The target is Grainyhead-like protein 3 from Percomorphaceae.

Target sequence: MKRLYPDREQVSSAPSKHARREDPQRVLLYVRTHTEEVFDALMLSAPTLSGLRDAVSEKYGLQKDTIGKIYKKCKRGIFIHMDDNIIQHYTNQAAFLIEMSEVSNGQFQVTLIEV

Starting antibody Fv, numbered sequentially along each chain: VH: EVQLVQSGAEVKKPGASVKVSCKASGYTFTDFYMYWVRQAPGQGLEWIGEIYPEDGSTNFNEKFKSRATLTVDTSTSTAYLELSSLRSEDTAVYYCARGPPYAYWGQGTLVTVSS VL: DIQMTQSPSSLSASVGDRVTITCKASQNVKYPVAWFQQKPGKAPKGLIRSTSTLRSGVPSRFSGSGSGTDFTLTISSLQPEDFATYYCQQSDLYTSTFGQGTKVEIK

All structures and binding effects here are computed rather than measured, and may be mistaken.

## Step 1

Heavy-chain Y35R comes with light-chain L93Y+Y94D. In the starting design, the first parent, Y35 hydrogen-bonds to target D65, while in CDR-L3, L93 rests on target D54 and E58 and Y94 grazes D54 and K64. Which is predicted to bind more tightly, variant or parent?

The parent, by far. The variant has no reliable pose, but placing an aspartate near target D54 may cause repulsion.

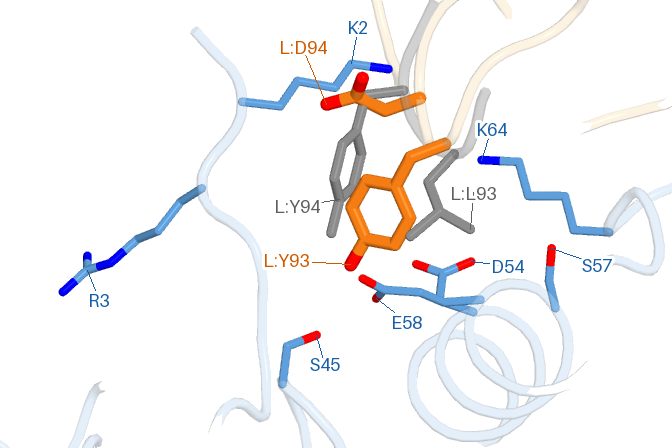
Light-chain L93Y+Y94D laid onto the parent's pose near target D54, E58 and K64, with old side chains gray, new ones orange and target residues blue. These views use one predicted model apiece and draw its polar contacts as dashes; the discussion ignores those that don't recur across predictions.

## Step 2

Heavy-chain E50Y replaces a CDR-H2 salt bridge to target K64, and light-chain Y94R replaces the lightly touching tyrosine. Should we expect worse binding?

No, far better, and this variant becomes the parent. Y50 packs against target D65, and R94 forms a salt bridge with target D54. The pose shifts, and heavy-chain Y33 gains hydrogen bonds to the target backbone at K64 and I67. Charge pairing and better seating may both contribute.

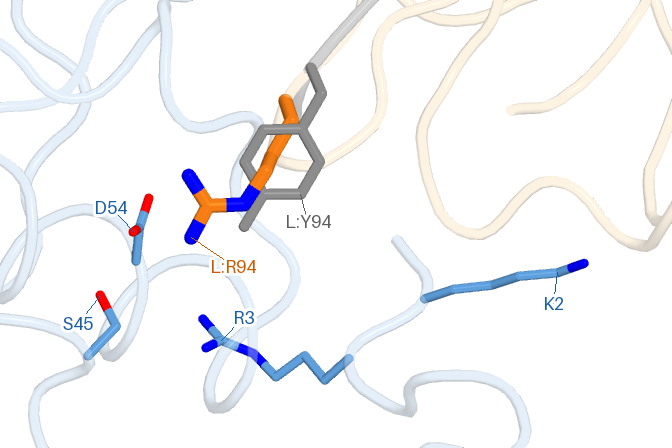
Light-chain Y94R beside target D54.

## Step 3

Heavy-chain Y35P joins light-chain Y31T+S91E. Y35 bonds to target D65, Y31 in CDR-L1 bonds to target S57 and covers G61 through Q63, and S91 brushes Q63 and D65. Is predicted binding better or worse?

Much worse, with no dependable pose. Losing both aromatic rings and bringing an acid toward target D65 are plausible causes.

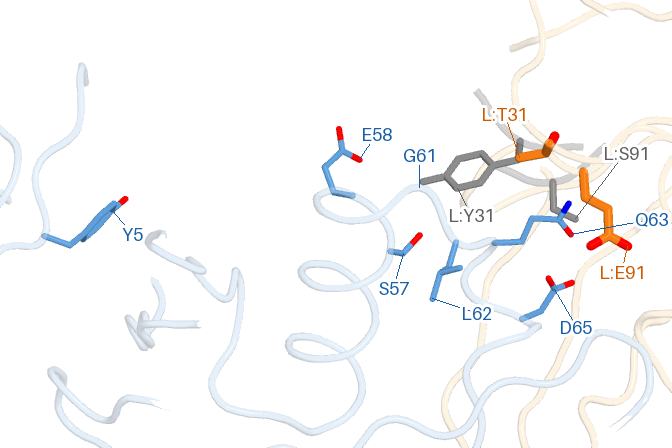
Light-chain Y31T+S91E near target S57, Q63 and D65.

## Step 4

Heavy-chain D31N alters a CDR-H1 residue that pairs with target K69 and bonds through its backbone to Q107. Light-chain R49Y alters a framework residue that pairs with target E102 and touches N105. Does this hurt or help predicted binding?

It hurts greatly, and the variant cannot be placed with confidence. Neither replacement can form a salt bridge, though which loss matters is unresolved.

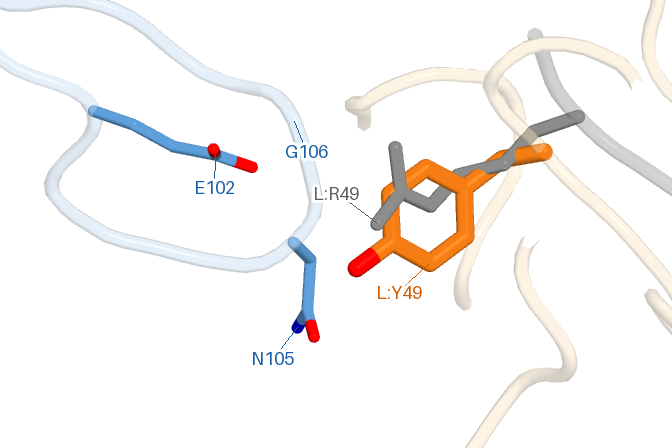
Light-chain R49Y near target E102 and N105.

## Step 5

Heavy-chain Y50E removes the ring lying against target D65, while light-chain V33I changes a CDR-L1 residue with no steady contact. Which better describes the prediction, a stronger binder or a weaker one?

A far weaker one, without a settled pose. Undoing a substitution from step 2 may cost useful packing, but the bulkier I33 could also disturb its loop.

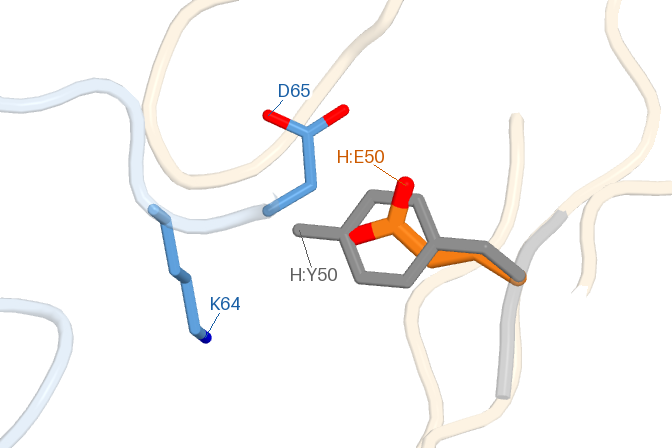
Heavy-chain Y50E laid onto the parent's pose near target K64 and D65.

## Step 6

Heavy-chain S57D changes a CDR-H2 serine bonded to target R53, and light-chain Y31H changes the ring covering target G61 through Q63. Which should bind more tightly, variant or parent?

The parent. D57 gains salt bridges to target R53 and K64, but H31 touches only Q63, and the shifted pose loses heavy-chain Y33's bonds to the target backbone. The added charge pairs apparently cannot make up for the poorer fit.

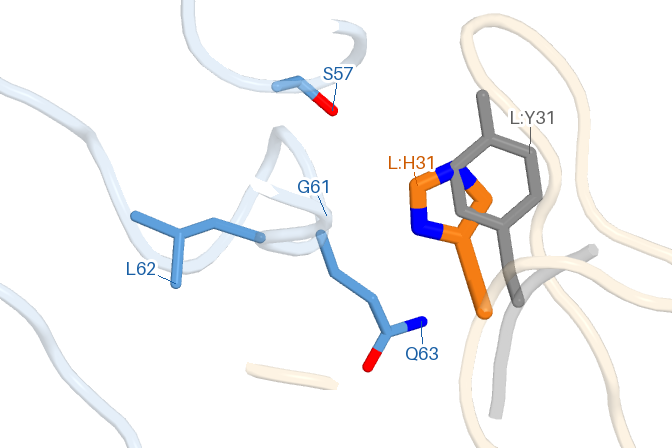
Light-chain Y31H near target G61, L62 and Q63, with the old binder laid onto the new pose.

## Step 7

In heavy-chain T30R+F32K+Y50N, the old T30 grazes target K69, F32 packs against target S104 and Q107, and Y50 lies on D65. Is the variant expected to bind worse?

Yes. R30 sits near the like charge of target K69, K32 scarcely reaches Q107, and N50 has no lasting contact. Repulsion and lost aromatic packing probably share the blame.

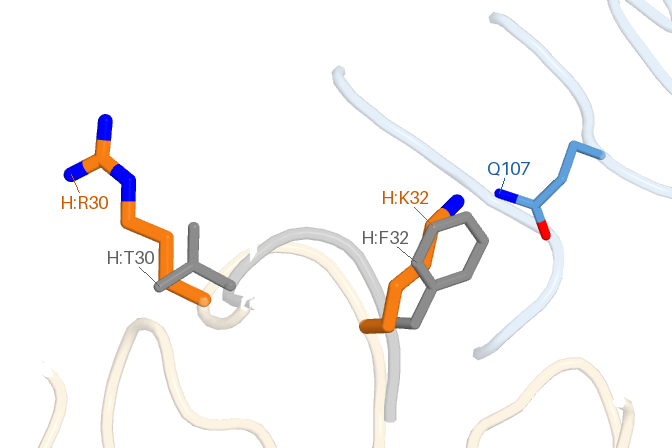
Heavy-chain T30R+F32K with target Q107, the old binder laid onto the new pose.

## Step 8

Heavy-chain Y50E+Y52F changes CDR-H2, where Y50 touches target D65, and Y52 rests on target G68 and bonds to the K69 backbone. Does predicted binding end up better or worse?

Worse. E50 regains its salt bridge to target K64 and F52 packs against R53 and G68, but heavy-chain Y33 again loses its bonds to the target backbone. Those bonds may be worth more than this salt bridge.

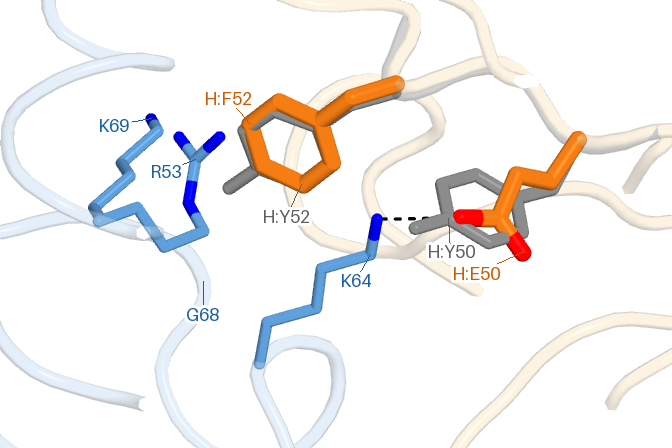
Heavy-chain Y50E+Y52F near target R53, K64 and G68, with the old binder laid onto the new pose.

## Step 9

Heavy-chain D31Y replaces the partner of target K69, and light-chain Y31N replaces the ring over target G61 through Q63. Should this hurt or help binding?

It is predicted to hurt badly, leaving no trustworthy pose. Giving up a salt bridge on one chain and broad packing on the other probably loosens both holds.

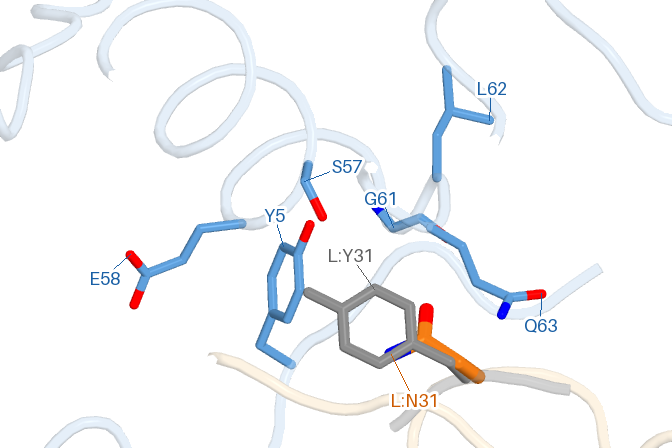
Light-chain Y31N laid onto the parent's pose near target G61, L62 and Q63.

## Step 10

Heavy-chain Y33R accompanies light-chain R49S. Y33, in CDR-H1, bonds to target R53 and the K64 and I67 backbone, while R49 pairs with target E102. Is the modelled binder stronger or weaker?

Much weaker, and its placement is uncertain. An arginine near target R53 and K64 may be repelled where an aromatic ring fits, though R49S could contribute.

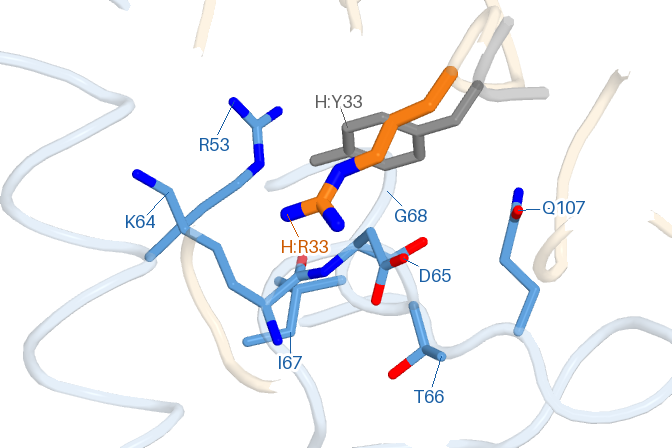
Heavy-chain Y33R laid onto the parent's pose near target R53, K64 and I67.

## Step 11

Heavy-chain Y35R+E54W comes with light-chain S91Y. Y35 bonds to target D65, E54 in CDR-H2 pairs with target K69, and S91 skims Q63 and D65. Which has the tighter predicted binding, variant or parent?

The parent does. Yet R35 forms a salt bridge with target D65, Y91 bonds to D65 too, and W54 packs against target K69 and H81. Losing E54's charge may matter, but the contacts do not clearly explain the decline.

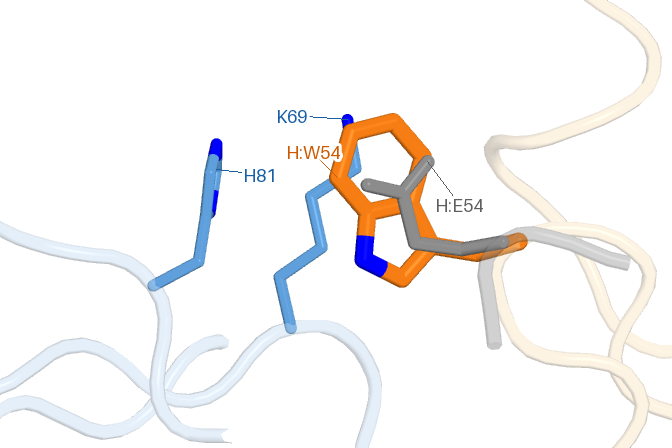
Heavy-chain E54W beside target K69 and H81.

## Step 12

Heavy-chain Y33W+P101Q changes the tyrosine bonded to target R53, K64 and I67, and a CDR-H3 proline that just reaches target D65. Should we expect worse binding?

No, better, so this becomes the parent. W33 packs against target R53 and D65 and bonds to the D65 and I67 backbone, while Q101 bonds to target Q63. A broader ring that still donates a hydrogen bond seems to suit this loop, although either substitution could supply the gain.

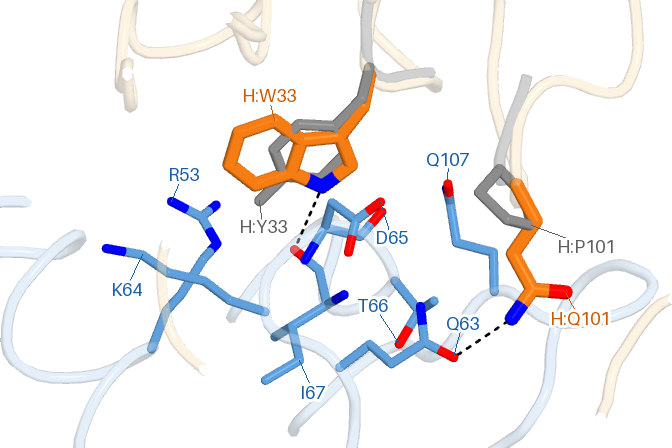
Heavy-chain Y33W+P101Q among target R53, Q63, D65 and I67.

## Step 13

Heavy-chain Y52L joins light-chain R49N+D92N. Y52 touches target R53, G68 and the K69 backbone, R49 now only rests on target N105, and D92 in CDR-L3 has no steady contact. Is predicted binding better or worse?

Better, and all three substitutions carry forward. L52 and N92 make only glancing contacts, and N49 makes no steady one. The benefit may be indirect: the pose shifts, heavy-chain E54 gains a salt bridge to target R53, and heavy-chain W33 packs against target K64.

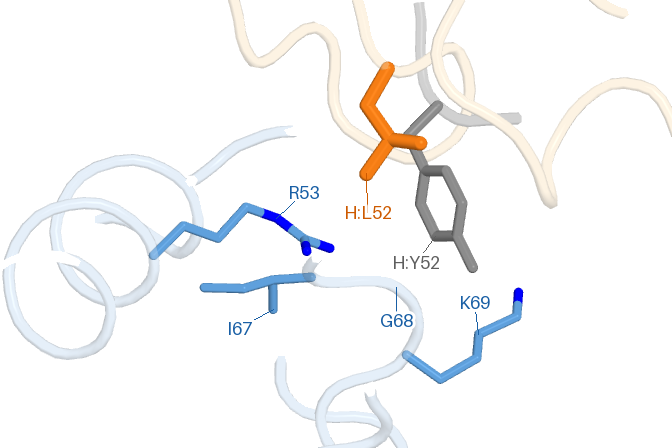
Heavy-chain Y52L near target R53, I67, G68 and K69.

## Step 14

Heavy-chain L52V shortens a residue grazing target R53 and I67. Light-chain Y31R replaces a ring that packs against target G61 and Q63 and bonds to the G61 backbone. Does this hurt or help predicted binding?

It hurts severely. V52 loses touch, while R31 makes extensive contacts, including a salt bridge to target E58, in a different pose. Those contacts do not explain the drop; the new orientation may fit less well overall.

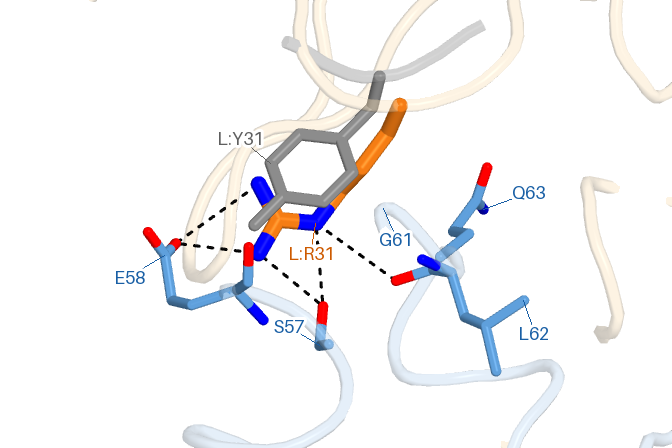
Light-chain Y31R near target S57, E58 and G61, with the old binder laid onto the new pose.

## Step 15

Heavy-chain Y35E+L52I comes with light-chain L93T. Y35 bonds to target D65, L52 brushes R53 and I67, and L93 nestles among target L4, S57, E58 and G61. Is a stronger or a weaker binder predicted?

A far weaker one, with no convincing pose. E35 may repel target D65, and threonine probably fills leucine's space poorly.

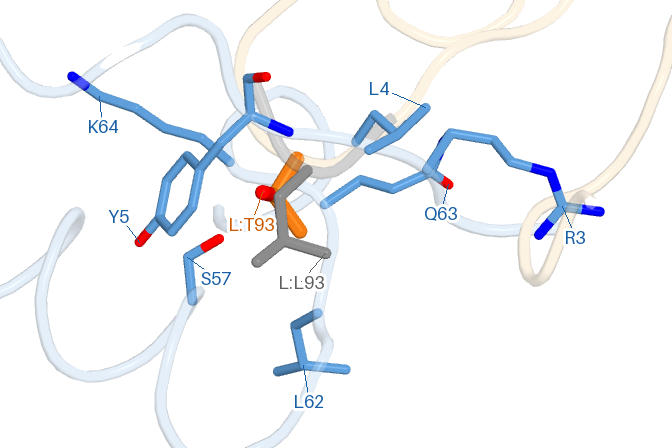
Light-chain L93T laid onto the parent's pose near target L4, S57 and K64.

## Step 16

Heavy-chain W33Y+E54D accompanies light-chain L93R. W33 lies against target R53, K64 and D65, E54 pairs with R53 and K69, and L93 packs near L4. Which should bind more tightly, variant or parent?

The parent, by a wide margin; the variant's pose is unresolved. Tyrosine served at heavy-chain 33 earlier, so suspicion falls more on the shorter acid and the charge replacing leucine.

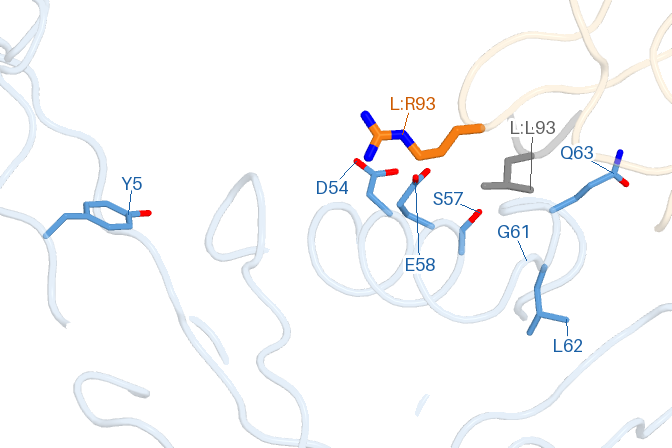
Light-chain L93R near target S57, E58 and G61.

## Step 17

Heavy-chain P100Y changes a CDR-H3 proline resting on target G106, and light-chain N92W changes a residue skimming target Q63. Is binding expected to be worse?

Yes, far worse, with no reliable placement. The large rings may crowd the interface, and removing proline may reshape its loop.

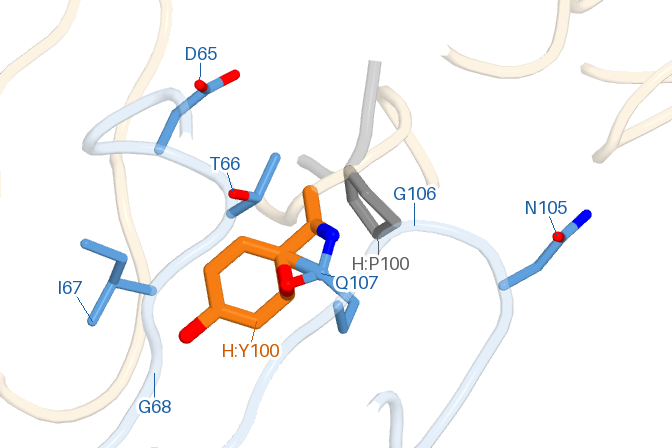
Heavy-chain P100Y near target T66, G106 and Q107.

## What does this target want?

The best design comes from step 13 and is predicted to bind far better than the start. It carries heavy-chain Y33W+E50Y+Y52L+P101Q and light-chain R49N+D92N+Y94R.

Final sequence: VH: EVQLVQSGAEVKKPGASVKVSCKASGYTFTDFWMYWVRQAPGQGLEWIGYILPEDGSTNFNEKFKSRATLTVDTSTSTAYLELSSLRSEDTAVYYCARGPQYAYWGQGTLVTVSS VL: DIQMTQSPSSLSASVGDRVTITCKASQNVKYPVAWFQQKPGKAPKGLINSTSTLRSGVPSRFSGSGSGTDFTLTISSLQPEDFATYYCQQSNLRTSTFGQGTKVEIK

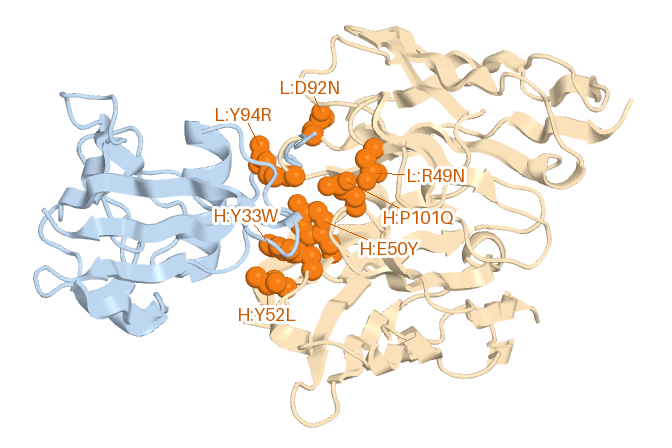
The final complex, with the target pale blue, the binder pale orange and side chains that differ from the start as orange spheres.

The predictions favor aromatic residues along the target's G61 to K69 loop. Heavy-chain W33 bonds to its backbone, heavy-chain Y35 and Y50 meet target D65, and light-chain Y31 covers target G61 and Q63. Heavy-chain F32 adds packing against target N105 and Q107, while light-chain L93 supplies a nonpolar side chain near target L4 and a backbone bond to K64.

They also favor acids at heavy-chain 31, 54 and 55, facing target K69 and R53, with leucine at heavy-chain 52 and the compact proline at heavy-chain 100. Arginine at light-chain 94 accompanies the largest gain, although its salt bridge to target D54 is not evident in the final model.

Since substitutions come in groups, each preference is an inference. The predictions argue against placing like charges together, shrinking the main aromatic rings, and accepting new salt bridges at the cost of the fit along the target loop.